# Side chains at the interface of a minibinder and a TetR/AcrR family regulator

The target was a bacterial TetR/AcrR family transcriptional regulator.

Target sequence: MPTDSTETRARLIDAAERLFAERGVWRVTTREITEAAEQKNTSAISYHFGGREGLMAEILRRHGDPIDLERAELLTGIDSASPSVAIIDALVRPMTARLADPSGRRYLRVVAQLTTQFADWRGNELVPEHVNRALDWLEQRPAAVPLAVRRVRVVSLIMLMSSSLAERARLLDTGGPVDLDPGDYEANLTDMLVGIIDAPVSVSS

Starting binder sequence: GAERYLRRLRRFIERNRERYSPPTARILIEFARYLGAFDPDVNDQASDAELARDARHAQEVYRRFF

A model of the two together, with the target as the first chain:
Amino acid sequence: MPTDSTETRARLIDAAERLFAERGVWRVTTREITEAAEQKNTSAISYHFGGREGLMAEILRRHGDPIDLERAELLTGIDSASPSVAIIDALVRPMTARLADPSGRRYLRVVAQLTTQFADWRGNELVPEHVNRALDWLEQRPAAVPLAVRRVRVVSLIMLMSSSLAERARLLDTGGPVDLDPGDYEANLTDMLVGIIDAPVSVSS
Amino acid sequence: GAERYLRRLRRFIERNRERYSPPTARILIEFARYLGAFDPDVNDQASDAELARDARHAQEVYRRFF
């Protein structure tokens, strides 16, 4: 049996995950989370997590850590010479795997709300090294595309991946119609992201 | 409130530049703005130790976006 403290932490995490996914990260207060978790102590989040940021870190660790491990494995056999589709598939598959269950879908909806603010991966030591290398390899191609354009494309790739997964997660959670089965959705997302890297160039070079 | 907290966090980061690279500093401020601005429980009297803890938590969150 879990202890009362273990159970309280789980209820707070589950409540916050749901509320952040459904209402928006910036629209949910710590008070609303404690109420949804049926906690009378308004200091529960501070006590158990050190604050809102600590609670968010725990929510994201549940799915973010498995994603990171799966990406590291998939990228082991991939290098700077690999086709863009291979690199992108390795980045995408661990994310689409989260669509399988309600908590993973909530994770995807939360992450998308945050990545629109933090899609600057370059020079950032917080980005896992294997992801940093993969994004750098994508940024270096095609060689004929001006660097400024390539940089915009990699940021756009990150944003589209996150936004697409969040919308798919929302549709699955709300019973909305989906046009593609899971395998076709994943393949098409990968195709669209490759399309960002390979798009025609209209700006002067 | 949140505005005072953000000013204190920004000053804390500036005093501790050796711990926070410029990309990391930008993320910490944007993350605090995004999450902290709407938290009525934010401690705008936070000590340097508490600000360091908050920065650490924000880094843990950011690391898991990718």
């Amino acid at each position: 049996m879990p202890t009362d403290s273990t159970e309280t932490r789980a209820r707070l995490i589950d409540a916050a995950e749901r509320l952040f996914a459904e209402r928006g990260v910036w629209r949910v207060t710590t008070r609303e989370i404690t109420e949804a978790a049926e906690q009378k102590n308004t200091s529960a989040i501070s006590y158990h997590f050190g604050g809102r940021e600590g609670l968010m870190a725990e929510i994201l660790r549940r799915h973010g850590d498995p994603i990171d491990l799966e990406r590291a494995e998939l990228l082991t056999g991939i290098d700077s010479a690999s086709p863009s589709v291979a690199i992108i598939d390795a980045l995408v598959r661990p994310m689409t795997a989260r669509l399988a269950d309600p908590s993973g879908r909530r994770y995807l909806r939360v992450v998308a709300q945050l990545t629109t603010q933090f899609a600057d991966w370059r020079g950032n030591e917080l980005v896992p090294e294997h992801v940093n290398r993969a994004l750098d390899w994508l940024e270096q191609r095609p060689a004929a595309v001006p660097l400024a354009v390539r940089r915009v494309r990699v940021v756009s790739l990150i944003m589209l991946m996150s936004s697409s997964l969040a919308e798919r997660a929302r549709l699955l959670d709300t019973g909305g119609p989906v046009d593609l089965d899971p395998g076709d959705y994943e393949a098409n997302l990968t195709d669209m992201l490759v399309g960002i890297i390979d798009a025609p160039v209209s700006v002067s070079s | 409130g949140a505005e005072r907290y953000l000013r204190r966090l920004r000053r804390f980061i500036e005093r501790n530049r050796e711990r926070y690279s410029p990309p990391t500093a930008r993320i910490l401020i944007e993350f605090a703005r995004y999450l902290g601005a709407f938290d009525p429980d934010v401690n705008d009297q936070a000590s340097d130790a508490e600000l360091a803890r908050d920065a650490r938590h924000a880094q843990e969150v950011y690391r898991r976006f990718f």

All structures and effects on binding described here were predicted by computation, and none was measured.

## Helix 2 and the C-terminal end

The first variant carried R26→V in the binder's helix 2, where the arginine formed a salt bridge with target D120. The mutation was predicted to leave the binder far less able to bind, so the starting design remained the baseline. The variant could not be placed reliably on the target. Losing the charge pair may have mattered, as may valine's poorer fit to helical geometry.

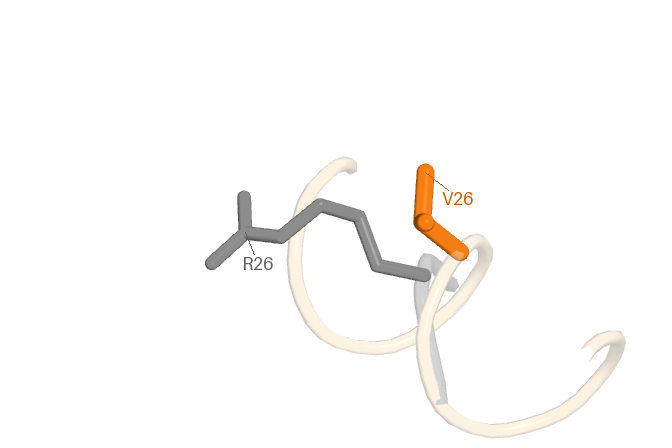
R26→V with the old binder laid onto the new pose, the old side chain gray and the new one orange; target residues, blue in other close-ups, are not drawn here. The close-ups each come from a single predicted structure, whose polar contacts are dashed; some don't hold up in repeat predictions, and the text doesn't count them.

Farther along helix 2, Y34→L replaced a tyrosine that lay against target W26, L114 and Q117. The modelled hold on the target became tighter, and this variant became the baseline. Leucine kept W26 and Q117 and traded L114 for target F118. Binder L35 now also reached target W26, although binder L35 and D41 each lost a hydrogen bond. A smaller side chain probably let this stretch of helix settle more comfortably against the target's aromatic rings.

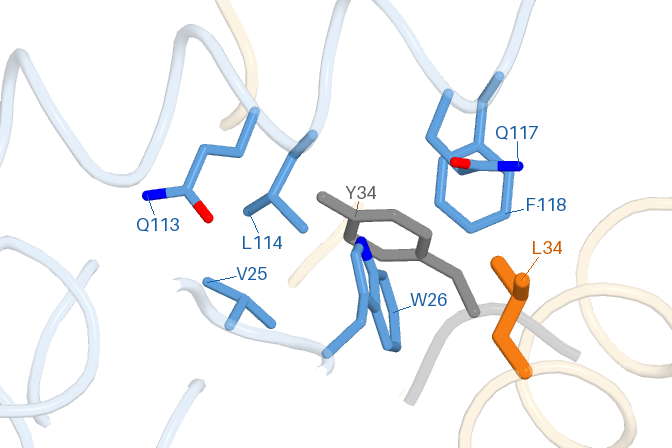
Y34→L among target W26, L114, Q117 and F118.

R64→S/F66→E changed the binder's C-terminal end. R64, in helix 3, rested on target L60 and the like-charged R61 and paired with target D65. The terminal F66 touched target T115, W121, V127 and I158 and made a backbone hydrogen bond to target R71. Compared with the baseline, the variant showed a large loss of predicted affinity, and no dependable bound structure emerged. A carboxylate would suit the largely hydrophobic surroundings of F66 poorly, but the two mutations could not be judged separately.

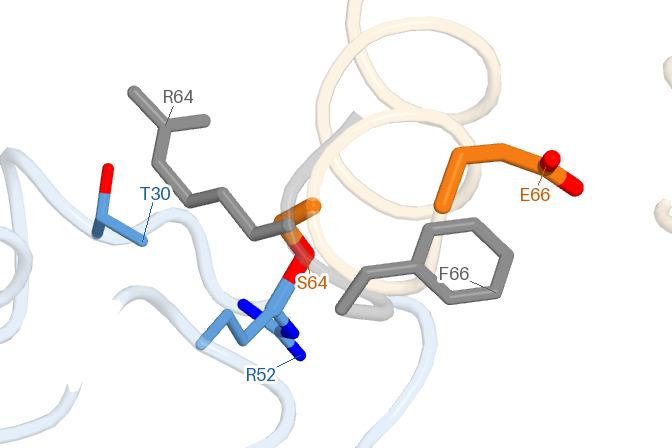
R64→S/F66→E with target T30 and R52, the old binder laid onto the new pose.

A58→K lengthened a helix 3 residue that only grazed target E53. The computed result was a large loss of binding, with no trustworthy arrangement of the complex. A lysine near a glutamate might seem to promise a salt bridge, but it needs room to form one. The alanine plausibly occupied a space too tight for a long, charged side chain.

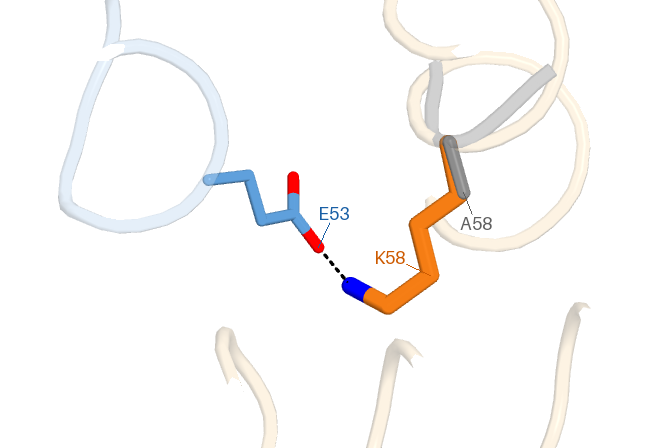
A58→K with target E53, the old binder laid onto the new pose.

Back in helix 2, I27→Y replaced an isoleucine that leaned on target F118. Predicted binding improved greatly, and the mutation joined L34 in the baseline. Tyrosine kept the F118 contact, perhaps with a broader surface for the target's ring to rest on. Elsewhere, binder P23 met target N124, binder F38 met target R27, and binder L35 regained its backbone hydrogen bond to target R52. Binder Y62 left target F118 and W121. The salt bridge from binder R26 to target D120 also disappeared, so that pair was evidently dispensable in this setting.

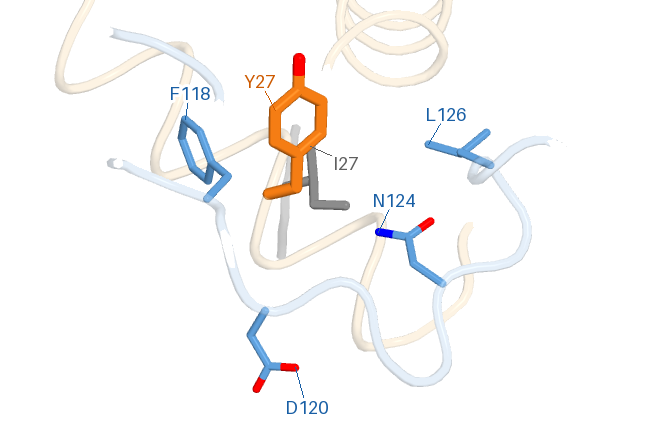
I27→Y beside target F118, D120, N124 and L126.

F66→Q altered only the binder's terminal residue, whose ring now sat among target T115, A119, W121, V127 and I158. The variant was predicted to perform far worse than the baseline, and its position on the target was uncertain. This single mutation showed that the side chain mattered: glutamine retains the backbone atoms that could bond to target R71, but its polar amide probably could not replace a ring in that pocket.

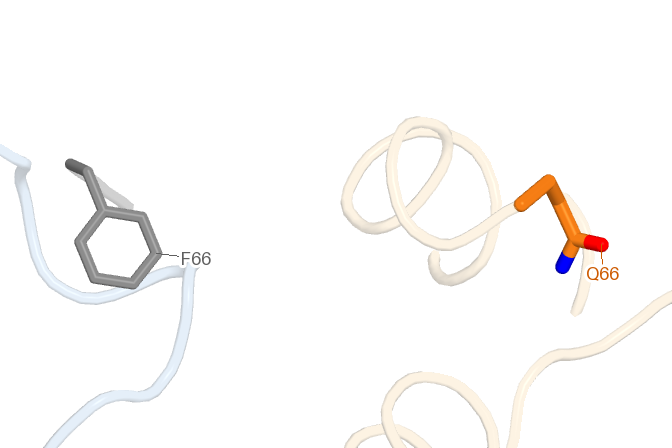
F66→Q, with the old binder laid onto the new pose.

## The connecting loop and the helices on either side

P40→Y fell in the binder loop between helices 2 and 3, where the proline made only glancing contact with target T29. The variant was expected to be far less able to bind, and it gave no reliable complex. So faint a contact did not explain the loss. Proline restricts the backbone and may have held the loop in shape, or tyrosine may simply have been too bulky.

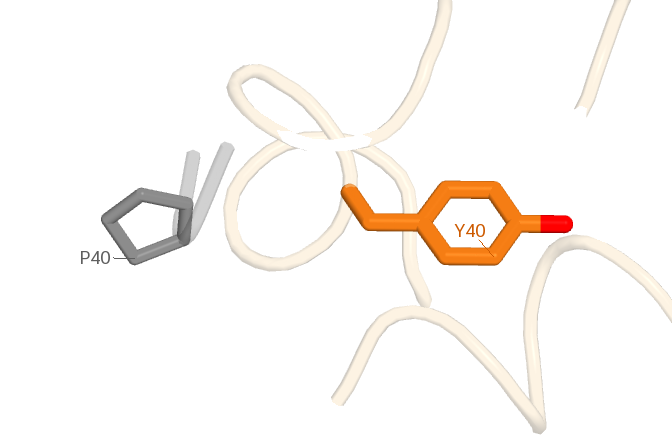
P40→Y, with the old binder superimposed on the new pose.

L34→Q/R64→Y involved both helices. Binder L34 touched target W26, Q117 and F118, while binder R64 lay along target L60 and R61 and formed a salt bridge with D65. The pair left the modelled hold about as it was and was not carried forward. Glutamine stayed against target W26 and hydrogen-bonded to Q117, but lost F118. Tyrosine spread over target L60, R61, G64 and D65, hydrogen-bonding to the last, and binder R63 gained a salt bridge with target D68. Both mutations may have been neutral, or a gain may have offset a loss.

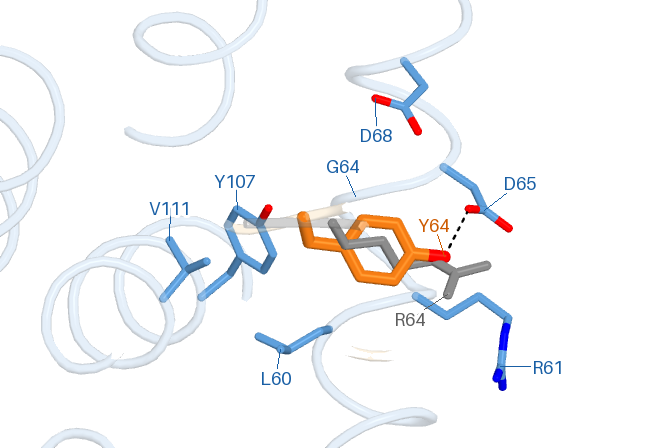
R64→Y with target L60, R61, G64, D65 and D68.

P23→Y/R64→E replaced the same arginine, with its bridge to target D65, along with a helix 2 proline that touched target N124. Relative to the baseline, predicted affinity fell sharply, and no bound pose could be trusted. Glutamate could have been repelled by target D65, and tyrosine could have crowded the target loop around N124. Either or both might have been responsible.

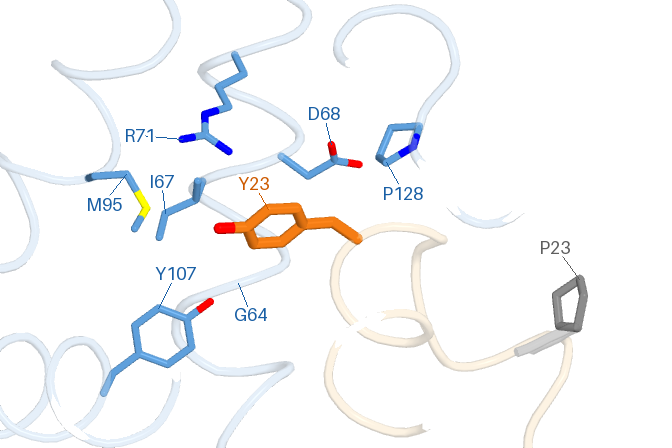
P23→Y with target G64, I67, D68, R71 and P128, the old binder laid onto the new pose.

T24→H/A58→N exchanged a helix 2 threonine that hydrogen-bonded to target E125 and the small helix 3 residue near target E53. The result was a large computed loss of binding, without a well-defined complex. Histidine may have missed the threonine's hydrogen bond, and asparagine, like lysine earlier, may have been too large for binder position 58. The pairing left their shares unknown.

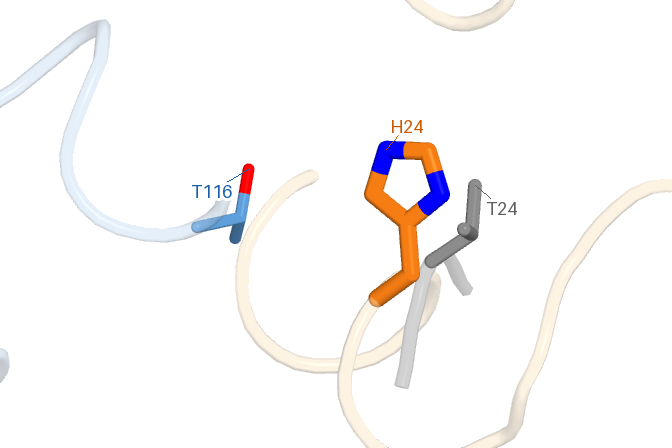
T24→H with target T116, the old binder laid onto the new pose.

Y62→S shortened a helix 3 residue that hydrogen-bonded to target N124 and lay against N124, L126 and V127. Predicted binding worsened greatly. The complex could still be modelled, but serine only brushed target L126, and binder L35 lost its backbone hydrogen bond to target R52. Serine kept a hydroxyl group but apparently lacked the reach and surface needed to engage this target loop.

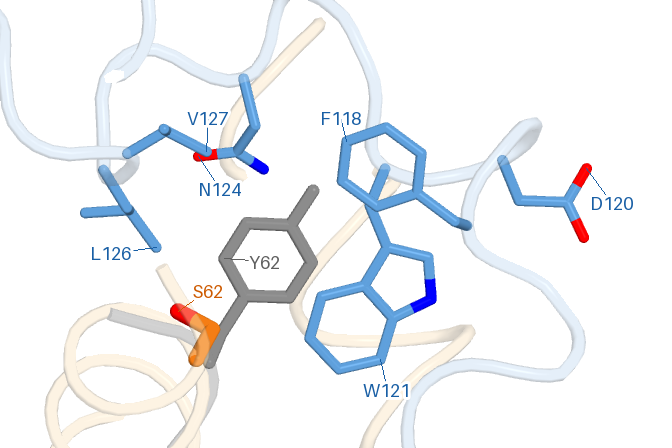
Y62→S near target W121, N124, L126 and V127.

In the connecting loop, D39→L replaced an aspartate that touched target T29, hydrogen-bonded to both the backbone and side chain of target T30, and formed a salt bridge with target R52. In the prediction, the variant performed far worse than the baseline and found no convincing seat on the target. Leucine has a similar branched shape but neither charge nor hydrogen-bond acceptors in its side chain, so this polar anchor was probably lost.

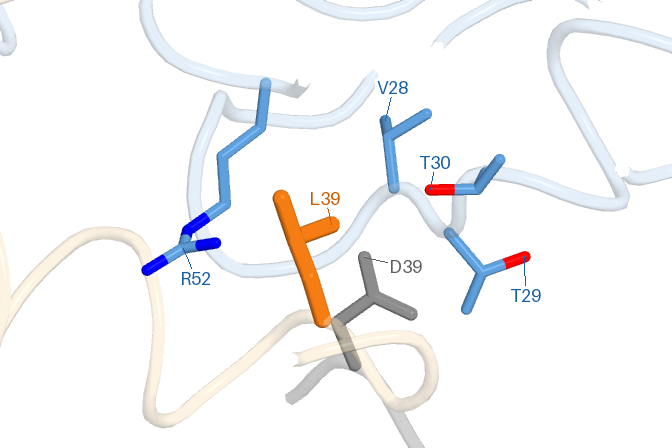
D39→L beside target V28, T29, T30 and R52.

D39→Y/F66→L changed both that aspartate, bonded to target T30 and R52, and the terminal ring lodged among target W121, V127 and I158. The variant was predicted to be much less able to bind, and its placement was unresolved. Tyrosine could not supply the salt bridge, and leucine may have underfilled the pocket. Because binder position 39 was sensitive by itself, this did not establish whether leucine alone would be tolerated at 66.

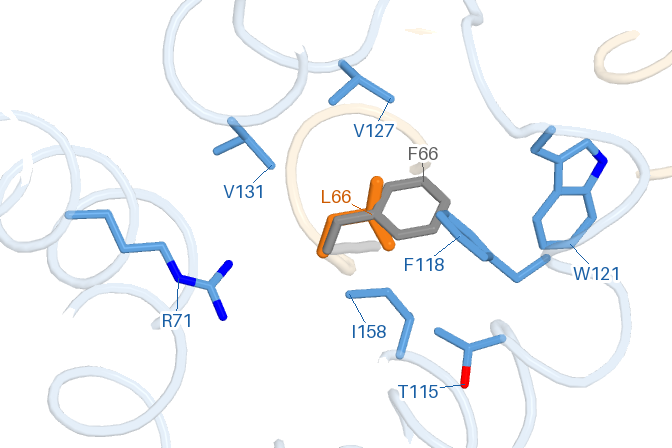
F66→L among target R71, T115, W121, V127 and I158.

## The edges of the helical contact surface

G36→F/R64→Y replaced a helix 2 glycine that had no lasting target contact, together with the arginine beside target L60, R61 and D65. The pair made the modelled hold tighter, and both mutations entered the baseline. Phenylalanine lay against target R52 and E53. Tyrosine again covered target L60, R61, G64 and D65 and hydrogen-bonded to D65. Binder D41 reached target T30 and T42, and binder R63 paired with target D68, while binder F38 left target W26 and binder L35 lost its bond to target R52. Added contact surface, a steadier helix without glycine, and relief of repulsion from target R61 were all plausible contributors, but neither mutation was tested alone.

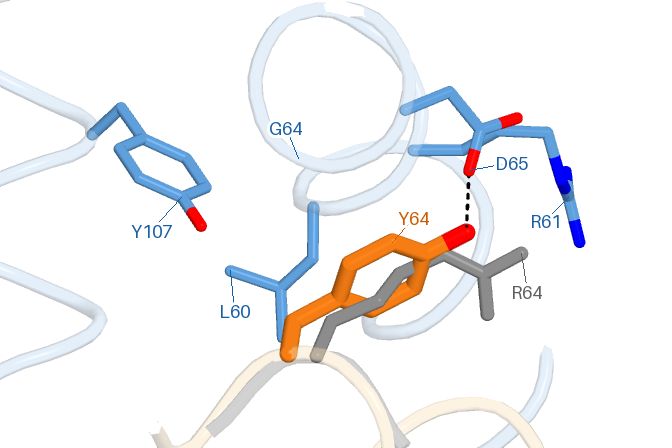
R64→Y with target L60, R61, G64, D65 and Y107.

F36→E/R63→W exchanged the new phenylalanine, resting on target R52 and E53, and a helix 3 arginine that paired with target D68 and touched P128. The variant showed essentially no change in predicted affinity, and the baseline stood. Glutamate sat near the like-charged target E53, while tryptophan lay on target V127 and P128. Binder L35 recovered its backbone bond to target R52. The new contacts may have balanced the losses, or neither replaced side chain may have contributed much.

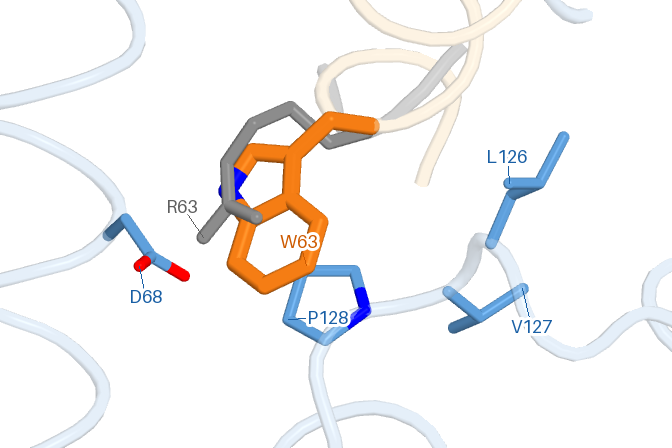
R63→W near target D68, L126, V127 and P128.

P23→S changed the beginning of helix 2, where proline lightly touched target G123 and N124. Computed binding was about the same, and the proline was retained. Serine made similarly faint contact with target G123, N124 and E125. This peripheral position seemed not to require proline, at least when the replacement was small.

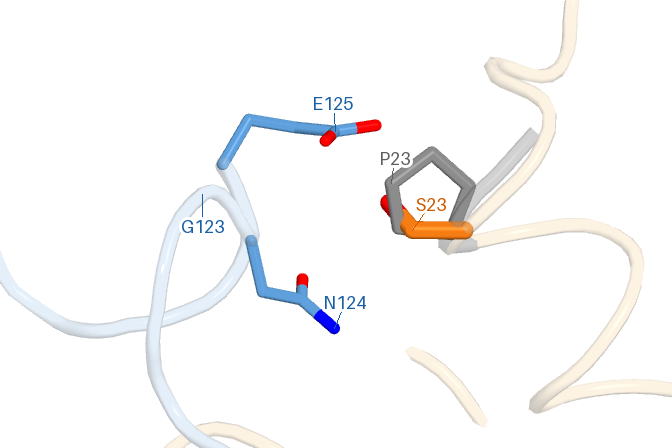
P23→S beside target G123, N124 and E125.

D54→F/V61→I altered helix 3, where the aspartate sat against the like-charged target E53 and the valine touched target M56, A57 and L60. Predicted binding held, and the baseline was unchanged. Phenylalanine lay on target E53, and isoleucine added E53 to the valine's partners. Binder L35 regained its bond to target R52, but binder F36 lost target R52 and E53, and binder D39 lost target T29. Any benefit from removing the repulsion may have been cancelled by these shifts.

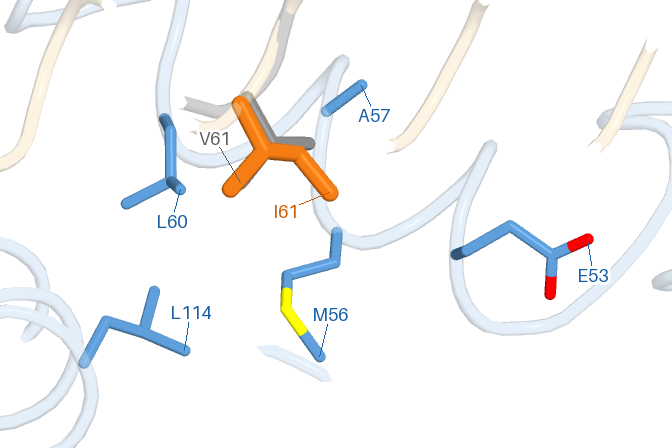
V61→I among target E53, M56, A57, L60 and L114.

## The interface as a whole

The best design of the series carried I27→Y/Y34→L/G36→F/R64→Y. It was predicted to bind far better than the starting design, and its interface was modelled with confidence.

Final binder sequence: GAERYLRRLRRFIERNRERYSPPTARYLIEFARLLFAFDPDVNDQASDAELARDARHAQEVYRYFF

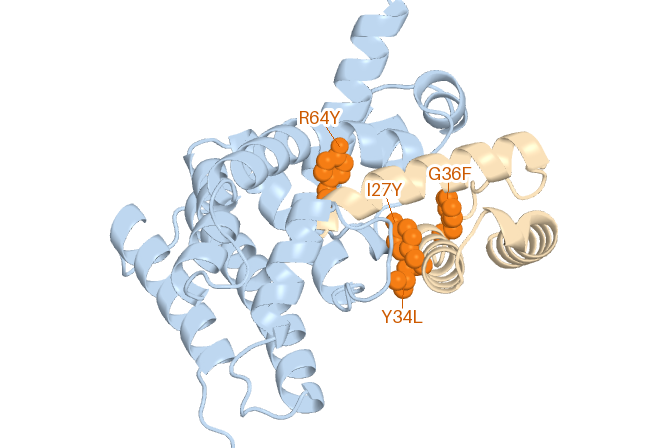
The whole final complex, with the target pale blue, the binder pale orange and the side chains that differ from the start as orange spheres.

The predictions favored a binder whose helix 2 covered target W26 and F118, with tyrosine at 27 and leucine at 34 alongside F31 and L35. Toward the binder's C-terminus, they favored aromatic rings: Y62 against the target loop around N124 and L126, and F66 in the pocket lined by target W121, V127 and I158. The binder's connecting loop called for different chemistry, with aspartate at 39 bonding to target T30 and R52 and proline at 40 probably shaping the backbone. Binder F36 and Y64 helped as a pair, while positions 23, 36, 54, 61 and 63 tolerated some substitutions without a net gain.

The predictions argued against trading the binder's rings at 62 or 66 for smaller polar side chains, removing the carboxylate at 39, enlarging A58, or placing valine at 26 or tyrosine at 40. Histidine at 24, tyrosine at 23, and serine or glutamate at 64 were also suspect, although each was tested only in a pair. Binder A58 and P40 hardly met the target yet were costly to replace, so sparse contact alone did not mark a position as free to change.